Substitutions in a minibinder against a TetR family regulator

The target is a bacterial transcriptional regulator of the TetR family: MAVEKRAPRYVWLDEGLKVLEQEGPGALSIENLSSRTGKTKGSFYHHFKNREVYIEALLEYYGEITSMQLDDGDALEHLKKLTDHVFQIPGGLELAVRAWALYDPVVREFQDRMDHMRLEHLKKVHRKNFDDETLAELKAIKDYSIYIGLQQLRGHYKGENFKELLKWMYVS

The starting design is a 67-residue minibinder: MTFWDLIALGAMVYVEVEQLRQKIRNSDDPEEKEELRERIQELLDHFKDLIDAYVDYYDDNDDFRDQ

Predicted complex (target, then binder):
Amino acid sequence: MAVEKRAPRYVWLDEGLKVLEQEGPGALSIENLSSRTGKTKGSFYHHFKNREVYIEALLEYYGEITSMQLDDGDALEHLKKLTDHVFQIPGGLELAVRAWALYDPVVREFQDRMDHMRLEHLKKVHRKNFDDETLAELKAIKDYSIYIGLQQLRGHYKGENFKELLKWMYVS
Amino acid sequence: MTFWDLIALGAMVYVEVEQLRQKIRNSDDPEEKEELRERIQELLDHFKDLIDAYVDYYDDNDDFRDQ
Repeated sequence: MAVEKRAPRYVWLDEGLKVLEQEGPGALSIENLSSRTGKTKGSFYHHFKNREVYIEALLEYYGEITSMQLDDGDALEHLKKLTDHVFQIPGGLELAVRAWALYDPVVREFQDRMDHMRLEHLKKVHRKNFDDETLAELKAIKDYSIYIGLQQLRGHYKGENFKELLKWMYVS
Repeated sequence: MTFWDLIALGAMVYVEVEQLRQKIRNSDDPEEKEELRERIQELLDHFKDLIDAYVDYYDDNDDFRDQ
């Protein structure tokens, strides 16, 4: 339903995420976005005061679409729900944003907050098995390090090789 | 679903499987042990299916980068 009709603001944000993934943050100019959307610069300024405001809105939108849909409830229930409702999975978008954070302090602050929330979630999950907070934290760091590392190494592991790697890490 | 969601769910599956394995070790009832083993297998099978779905979707939609 929402896919068929979208507020005009999100046309710009959706395109910005594609630019980030496909071309990188240096291509996030109002001119390039206007060309890609087929909309005018005037239309852009109707929704976003300037590029800085747009970038903040873009990061907020990125956070929304990558926000965890999981609580700390039953794993099997989550597995069944997510398997039935796999719609859009951003390709290398998270890698692109993490790389951008190396050079942009606004993006770095955003990425740091996201990393903190994710690590705290993983600690909470592991505290179900460990009374020792230090062990739960070490398990959380291990999980998150695997996540970050595999984002970076994705190009070395494709198709069946990547499936086997993930299964080895989490199923066996 | 994102790659983050997959990894976070993997941690949840790991924790639940370990809890079930502990219950198996502490049980004296063969029927209970078998039920717990079946539950573990159900979790692992569903997670394998999710891994497959994620990787297949990601591979199909990652083609922009090669252009």

The site is largely helical. The binder's first helix sets Phe3, Trp4 and Ile7 against target Tyr147, while its second runs past target Leu76, Leu79, Lys163 and Lys167. All structures and binding outcomes here are predicted rather than measured. Each mutant is compared with the parent, the best design so far.

The first mutant, R65L, changes an arginine in the binder's C-terminal tail that has no lasting target contact. It should bind about as well as the parent. Leucine rests against target Arg154, to no evident benefit, and is not kept.

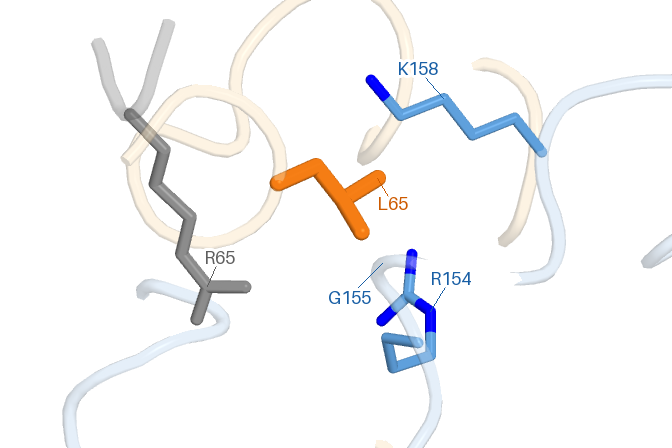
R65L near target Arg154 and Lys158, with the old binder overlaid on the new pose, the old side chain gray, the new one orange and target residues blue. Each close-up shows one of several predicted models, with close polar atoms joined by dashes; the discussion ignores those that don't recur across predictions.

E16W replaces a first-helix glutamate that lies near the like charge of target Asp74 and hydrogen-bonds to the target's Ala75 backbone. The computed effect on binding is flat. Tryptophan packs against Ala75, and relief of repulsion may be offset by the lost hydrogen bond. Glutamate stays.

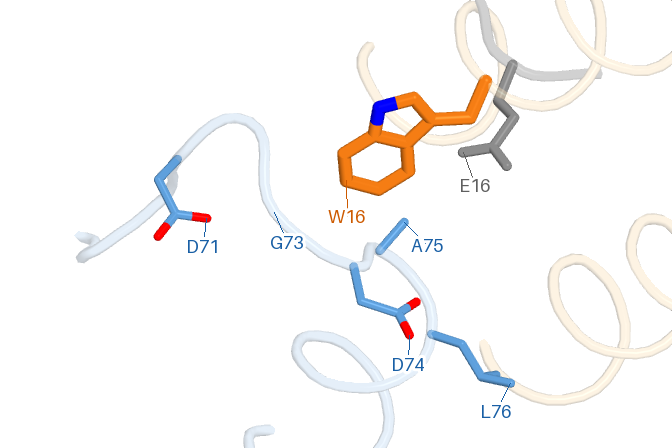
E16W beside target Asp74, Ala75 and Leu76.

Y58M alters a second-helix tyrosine lying against target Gly91 and Arg154. Predicted affinity is similar to that of the parent, which is retained. Methionine keeps the Arg154 contact alone, suggesting that the aromatic ring adds little.

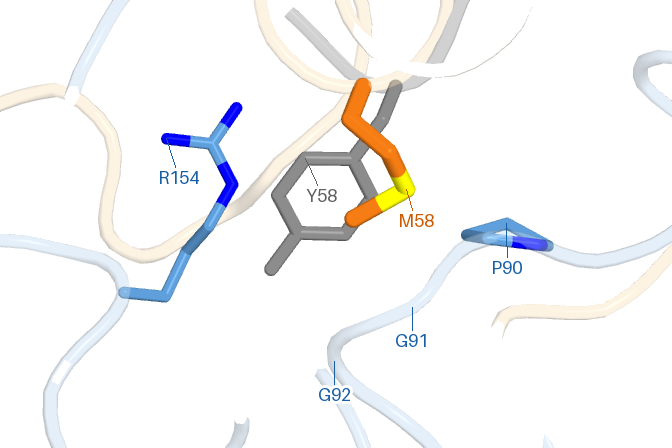
Y58M with target Gly91 and Arg154.

L43I changes a second-helix leucine that touches target Ala75 and Leu76. In the model, this mutant seems to bind about as strongly as the parent and is set aside. Isoleucine holds Leu76 while binder Glu16 picks up packing with Ala75, perhaps an even trade.

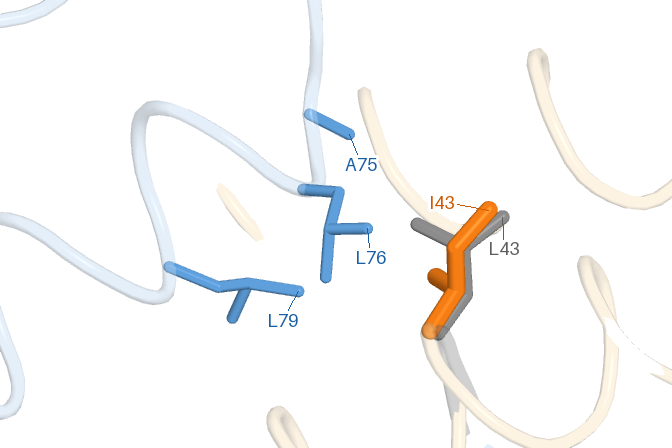
L43I with target Ala75, Leu76 and Leu79.

Y54F removes the hydroxyl from a second-helix tyrosine that only grazes target Phe162. When it is introduced, the predicted complex is about as tight as before. Phenylalanine meets target Ile89 and nearby contacts shift, but the hydroxyl appears to matter little in this parent. Tyrosine stays.

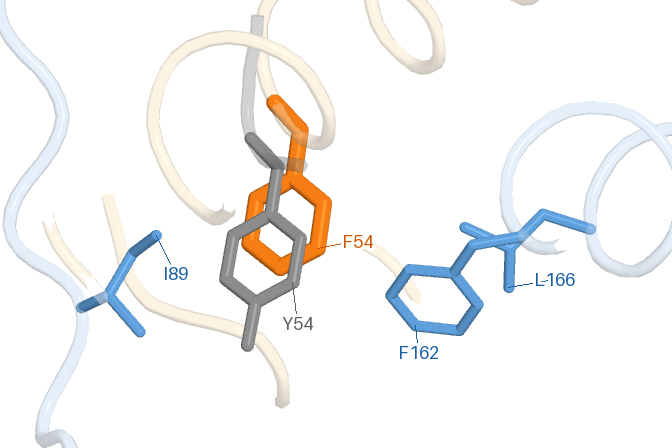
Y54F among target Ile89, Phe162 and Leu166.

L43T puts a small polar residue in place of the leucine against target Ala75 and Leu76. This binder is predicted to hold the target more tightly and becomes the parent. Threonine only brushes target Leu76 and Leu79, while binder Thr2, Ile7 and Glu16 gain packing with target Glu94, Asp143 and Ala75, respectively. Since the similarly branched isoleucine was neutral, smaller size or polarity may let the binder settle better.

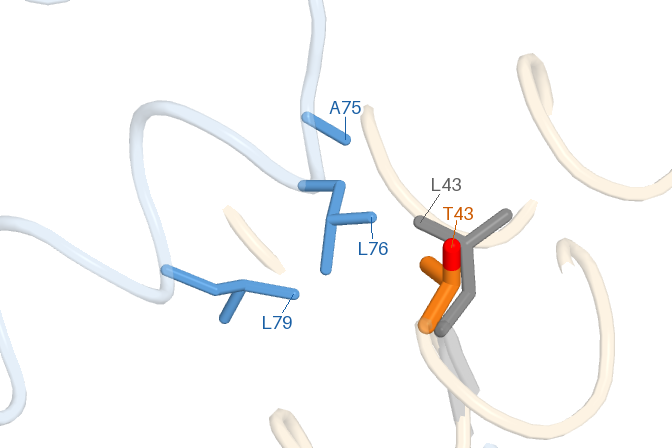
L43T with target Ala75, Leu76 and Leu79.

F3M replaces a first-helix ring nestled among target Tyr147, Leu150, Gln151, Phe162 and Leu166. The mutant should bind as well as the parent, and is not kept. Methionine retains Tyr147, Leu150 and Phe162, and binder Leu6 takes over Leu166. A flexible hydrophobic chain can apparently stand in for the ring.

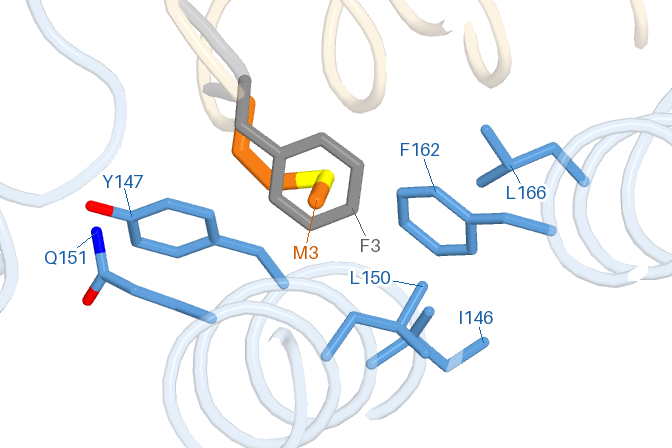
F3M among target Tyr147, Leu150, Phe162 and Leu166.

A11V enlarges a first-helix alanine that scarcely reaches target Leu122, Val125, His126, Asp143 and Tyr170. The computed outcome is positive for binding, and valine is carried forward. It packs against Leu122, His126, Asp143 and Tyr170, so its added methyl groups probably fill space that alanine leaves empty.

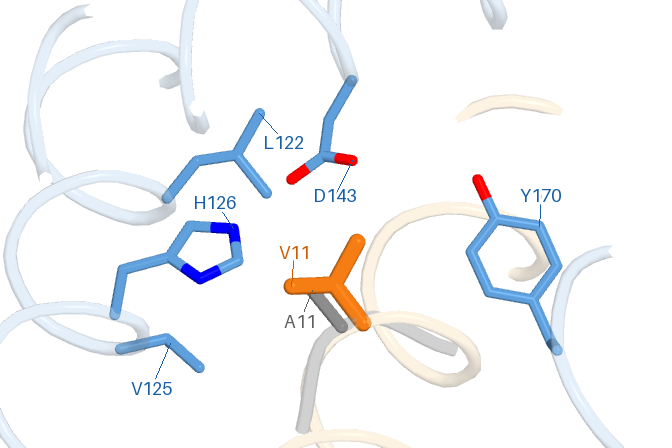
A11V among target Leu122, His126, Asp143 and Tyr170.

F64L changes a tail phenylalanine in glancing contact with target Gly92. Its predicted affinity is similar, so the parent stands. Leucine finds no stable partner, and neither side chain seems to contribute much in this arrangement of the tail.

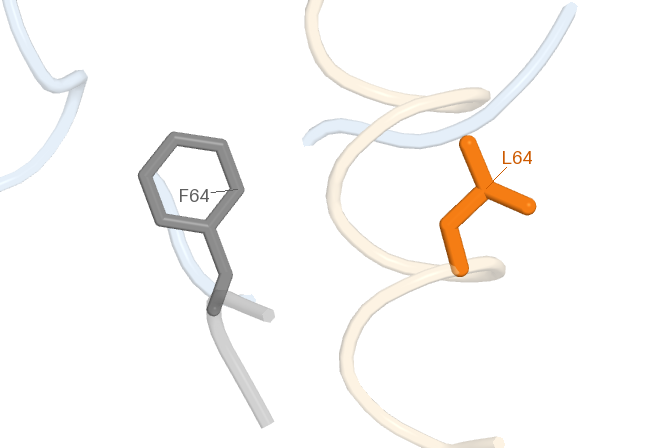
F64L, with the old binder overlaid on the new pose and no target residue near enough to draw.

Y14K/Y58E/D62G alters both helices and the tail. In the parent, Tyr14 has no persistent contact, Tyr58 touches target Phe87 and Gly91 and hydrogen-bonds to the target's Ile89 backbone, and Asp62 lies near target Glu21. The modelled mutant seems to bind more strongly and becomes the parent.

Binder Lys14 now hydrogen-bonds to the backbone of target Met169 and lies against target Tyr170. Binder Glu58 forms a salt bridge with target Arg154 and a hydrogen bond to the Gly91 backbone, while Gly62 just reaches target Pro90. New polar pairings and the removal of an acid near another acid could all help, but no single substitution can be credited.

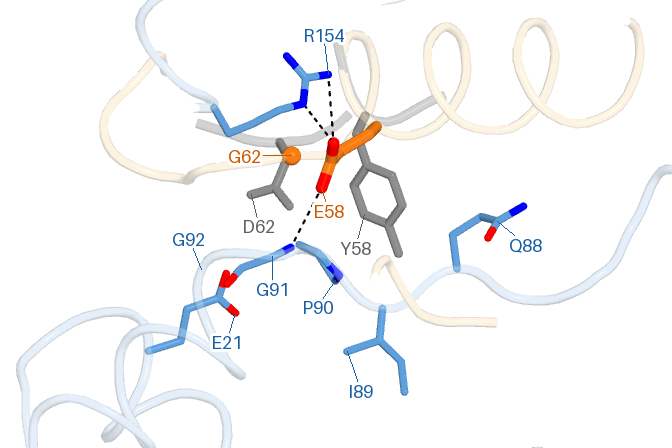
Y58E and D62G with target Glu21, Pro90, Gly91 and Arg154.

E16Q neutralizes the glutamate that sits near target Asp74 and both packs against and hydrogen-bonds to target Ala75. With this substitution, predicted binding is essentially no different. Glutamine preserves the Ala75 contacts and adds a hydrogen bond to Asp74. The contacts do not explain the lack of a gain, and glutamate stays.

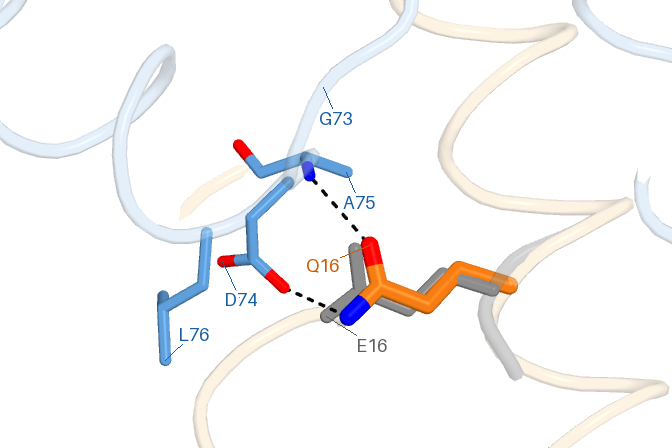
E16Q beside target Asp74 and Ala75.

D63G removes a tail side chain with no regular partner on the target. The resulting binder is expected to bind more tightly and becomes the parent. Glycine itself only skims target Arg154 and Gly155. However, binder Tyr54 now hydrogen-bonds to Arg154 and binder Phe64 packs against Arg154 and target Gly159, although binder Asp59 loses its salt bridge. Glycine's backbone freedom probably lets the tail rearrange.

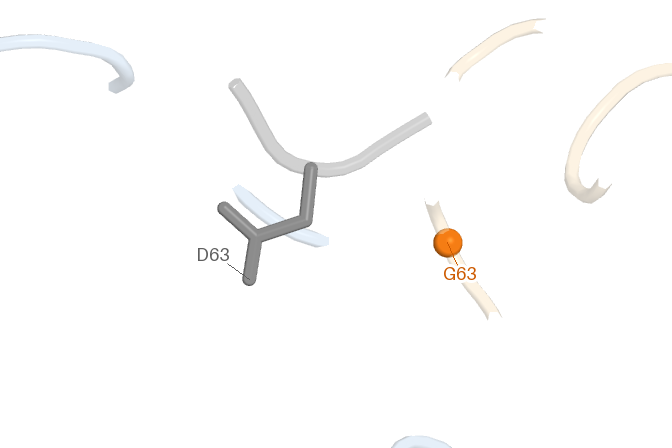
D63G, with the old binder overlaid on the new pose and no target residue near enough to draw.

F3T/L50F/R65Q changes three separate patches. Binder Phe3 contacts target Tyr147, Leu150, Gln151, Arg154 and Phe162; Leu50, in the second helix, touches target Leu82; and Arg65 now packs and hydrogen-bonds along target His156 and Tyr157. This mutant should bind far less tightly than the parent and is dropped. Thr3 keeps only Tyr147, whereas Phe50 adds target Leu79 and Gln65 retains most of arginine's contacts. Lost hydrophobic packing at position 3 is a plausible cause, though it is not isolated.

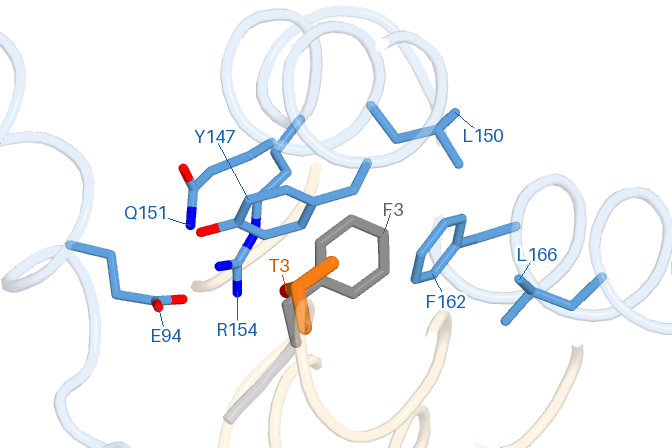
F3T among target Tyr147, Leu150, Gln151 and Phe162.

Y54F is now made in a parent whose Tyr54 hydrogen-bonds to target Arg154. The computed outcome is negative for binding, so tyrosine stays. Phenylalanine has no lasting target contact, and binder Glu58 and Phe64 lose their hold on target Gly91 and Gly159, respectively. The same substitution was neutral earlier, which suggests that the hydroxyl matters once it has a partner.

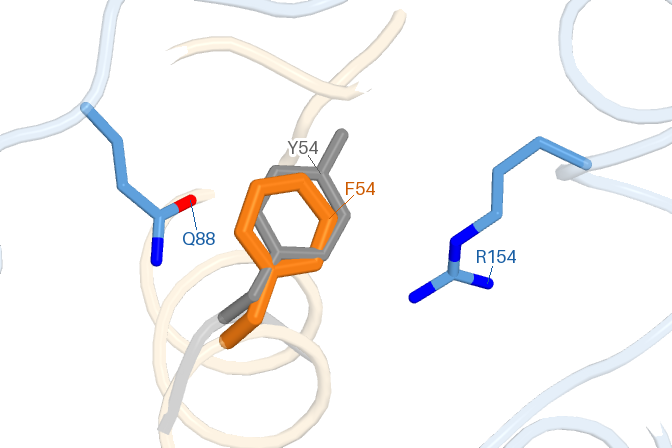
Y54F with target Gln88 and Arg154.

W4Q/V15N/R65L alters the first helix and the tail. Binder Trp4 lies among target Arg118, His121, Leu122, Tyr144 and Tyr147, binder Val15 touches target Val125, and Arg65 follows target His156 and Tyr157. Predicted affinity is far lower, and the parent stands. Gln4 keeps only Arg118 and Tyr147, Asn15 trades Val125 for target His126 and Asn129, and Leu65 disengages. Losing the broad indole surface is probably costly, but the other substitutions may contribute, even R65L, which was neutral when the arginine had no contacts to lose.

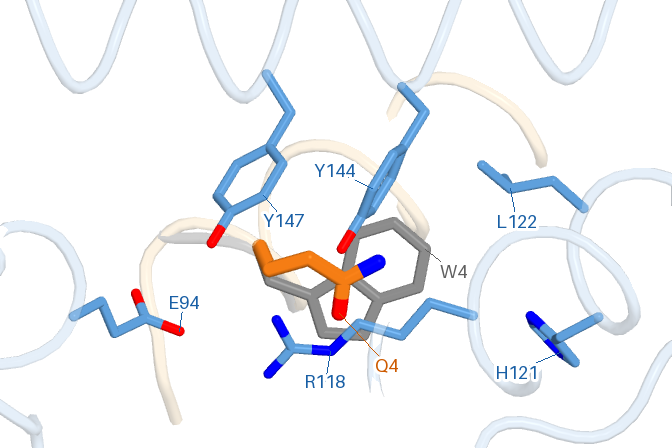
W4Q among target Arg118, His121, Leu122, Tyr144 and Tyr147.

V11F enlarges the valine seated against target Leu122, His126 and Asp143. When it is introduced, the modelled complex is much weaker, so valine stays. The ring reaches target Ile146 and Tyr170 but gives up His126, and binder Trp4 loses target His121. A space that suits valine better than alanine is probably too small to take phenylalanine without disturbing its neighbors.

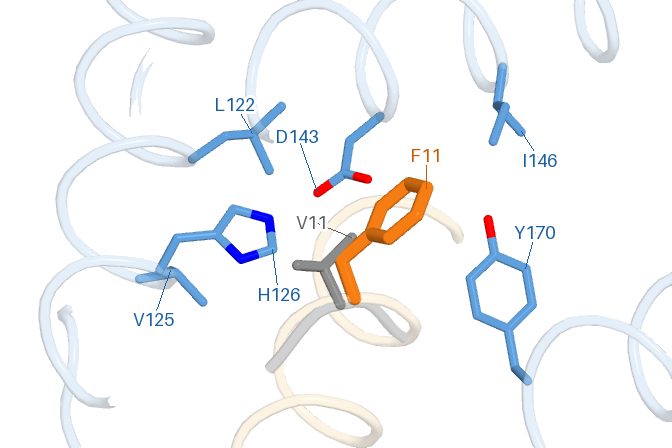
V11F among target Leu122, His126, Asp143, Ile146 and Tyr170.

The best design carries A11V/Y14K/L43T/Y58E/D62G/D63G. It has a confidently modelled interface and is predicted to bind far better than the start. Its sequence is: MTFWDLIALGVMVKVEVEQLRQKIRNSDDPEEKEELRERIQETLDHFKDLIDAYVDYEDDNGGFRDQ

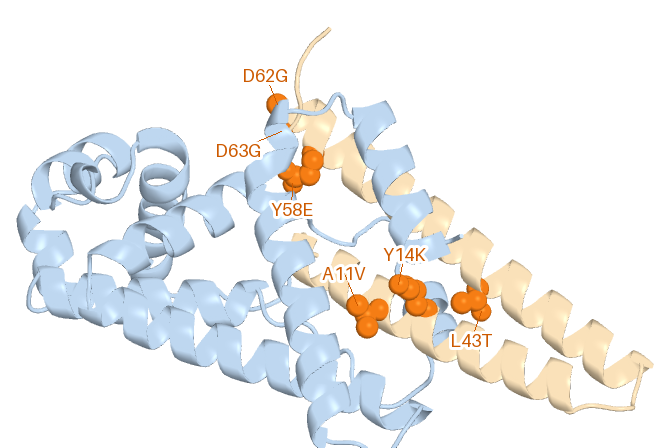
The final complex, with the target pale blue, the binder pale orange and side chains that differ from the start as orange spheres.

Against this target, the predictions favor large hydrophobic side chains at binder positions 3 and 4, around target Tyr147: phenylalanine or methionine at 3, and tryptophan at 4. They favor a moderate size at position 11, where valine outperforms both alanine and phenylalanine, and threonine over leucine or isoleucine at 43. Around target Arg154, they favor a tyrosine hydroxyl at binder position 54 together with glycine at 63, which appears to bring the tail into contact. Binder Lys14, Glu58 and Gly62 are favored as a group. The changes to avoid, by these predictions, are a bulky ring at 11, removal of the Tyr54 hydroxyl once it is paired, and probably smaller polar residues at 3 and 4, though those were tried only alongside other substitutions.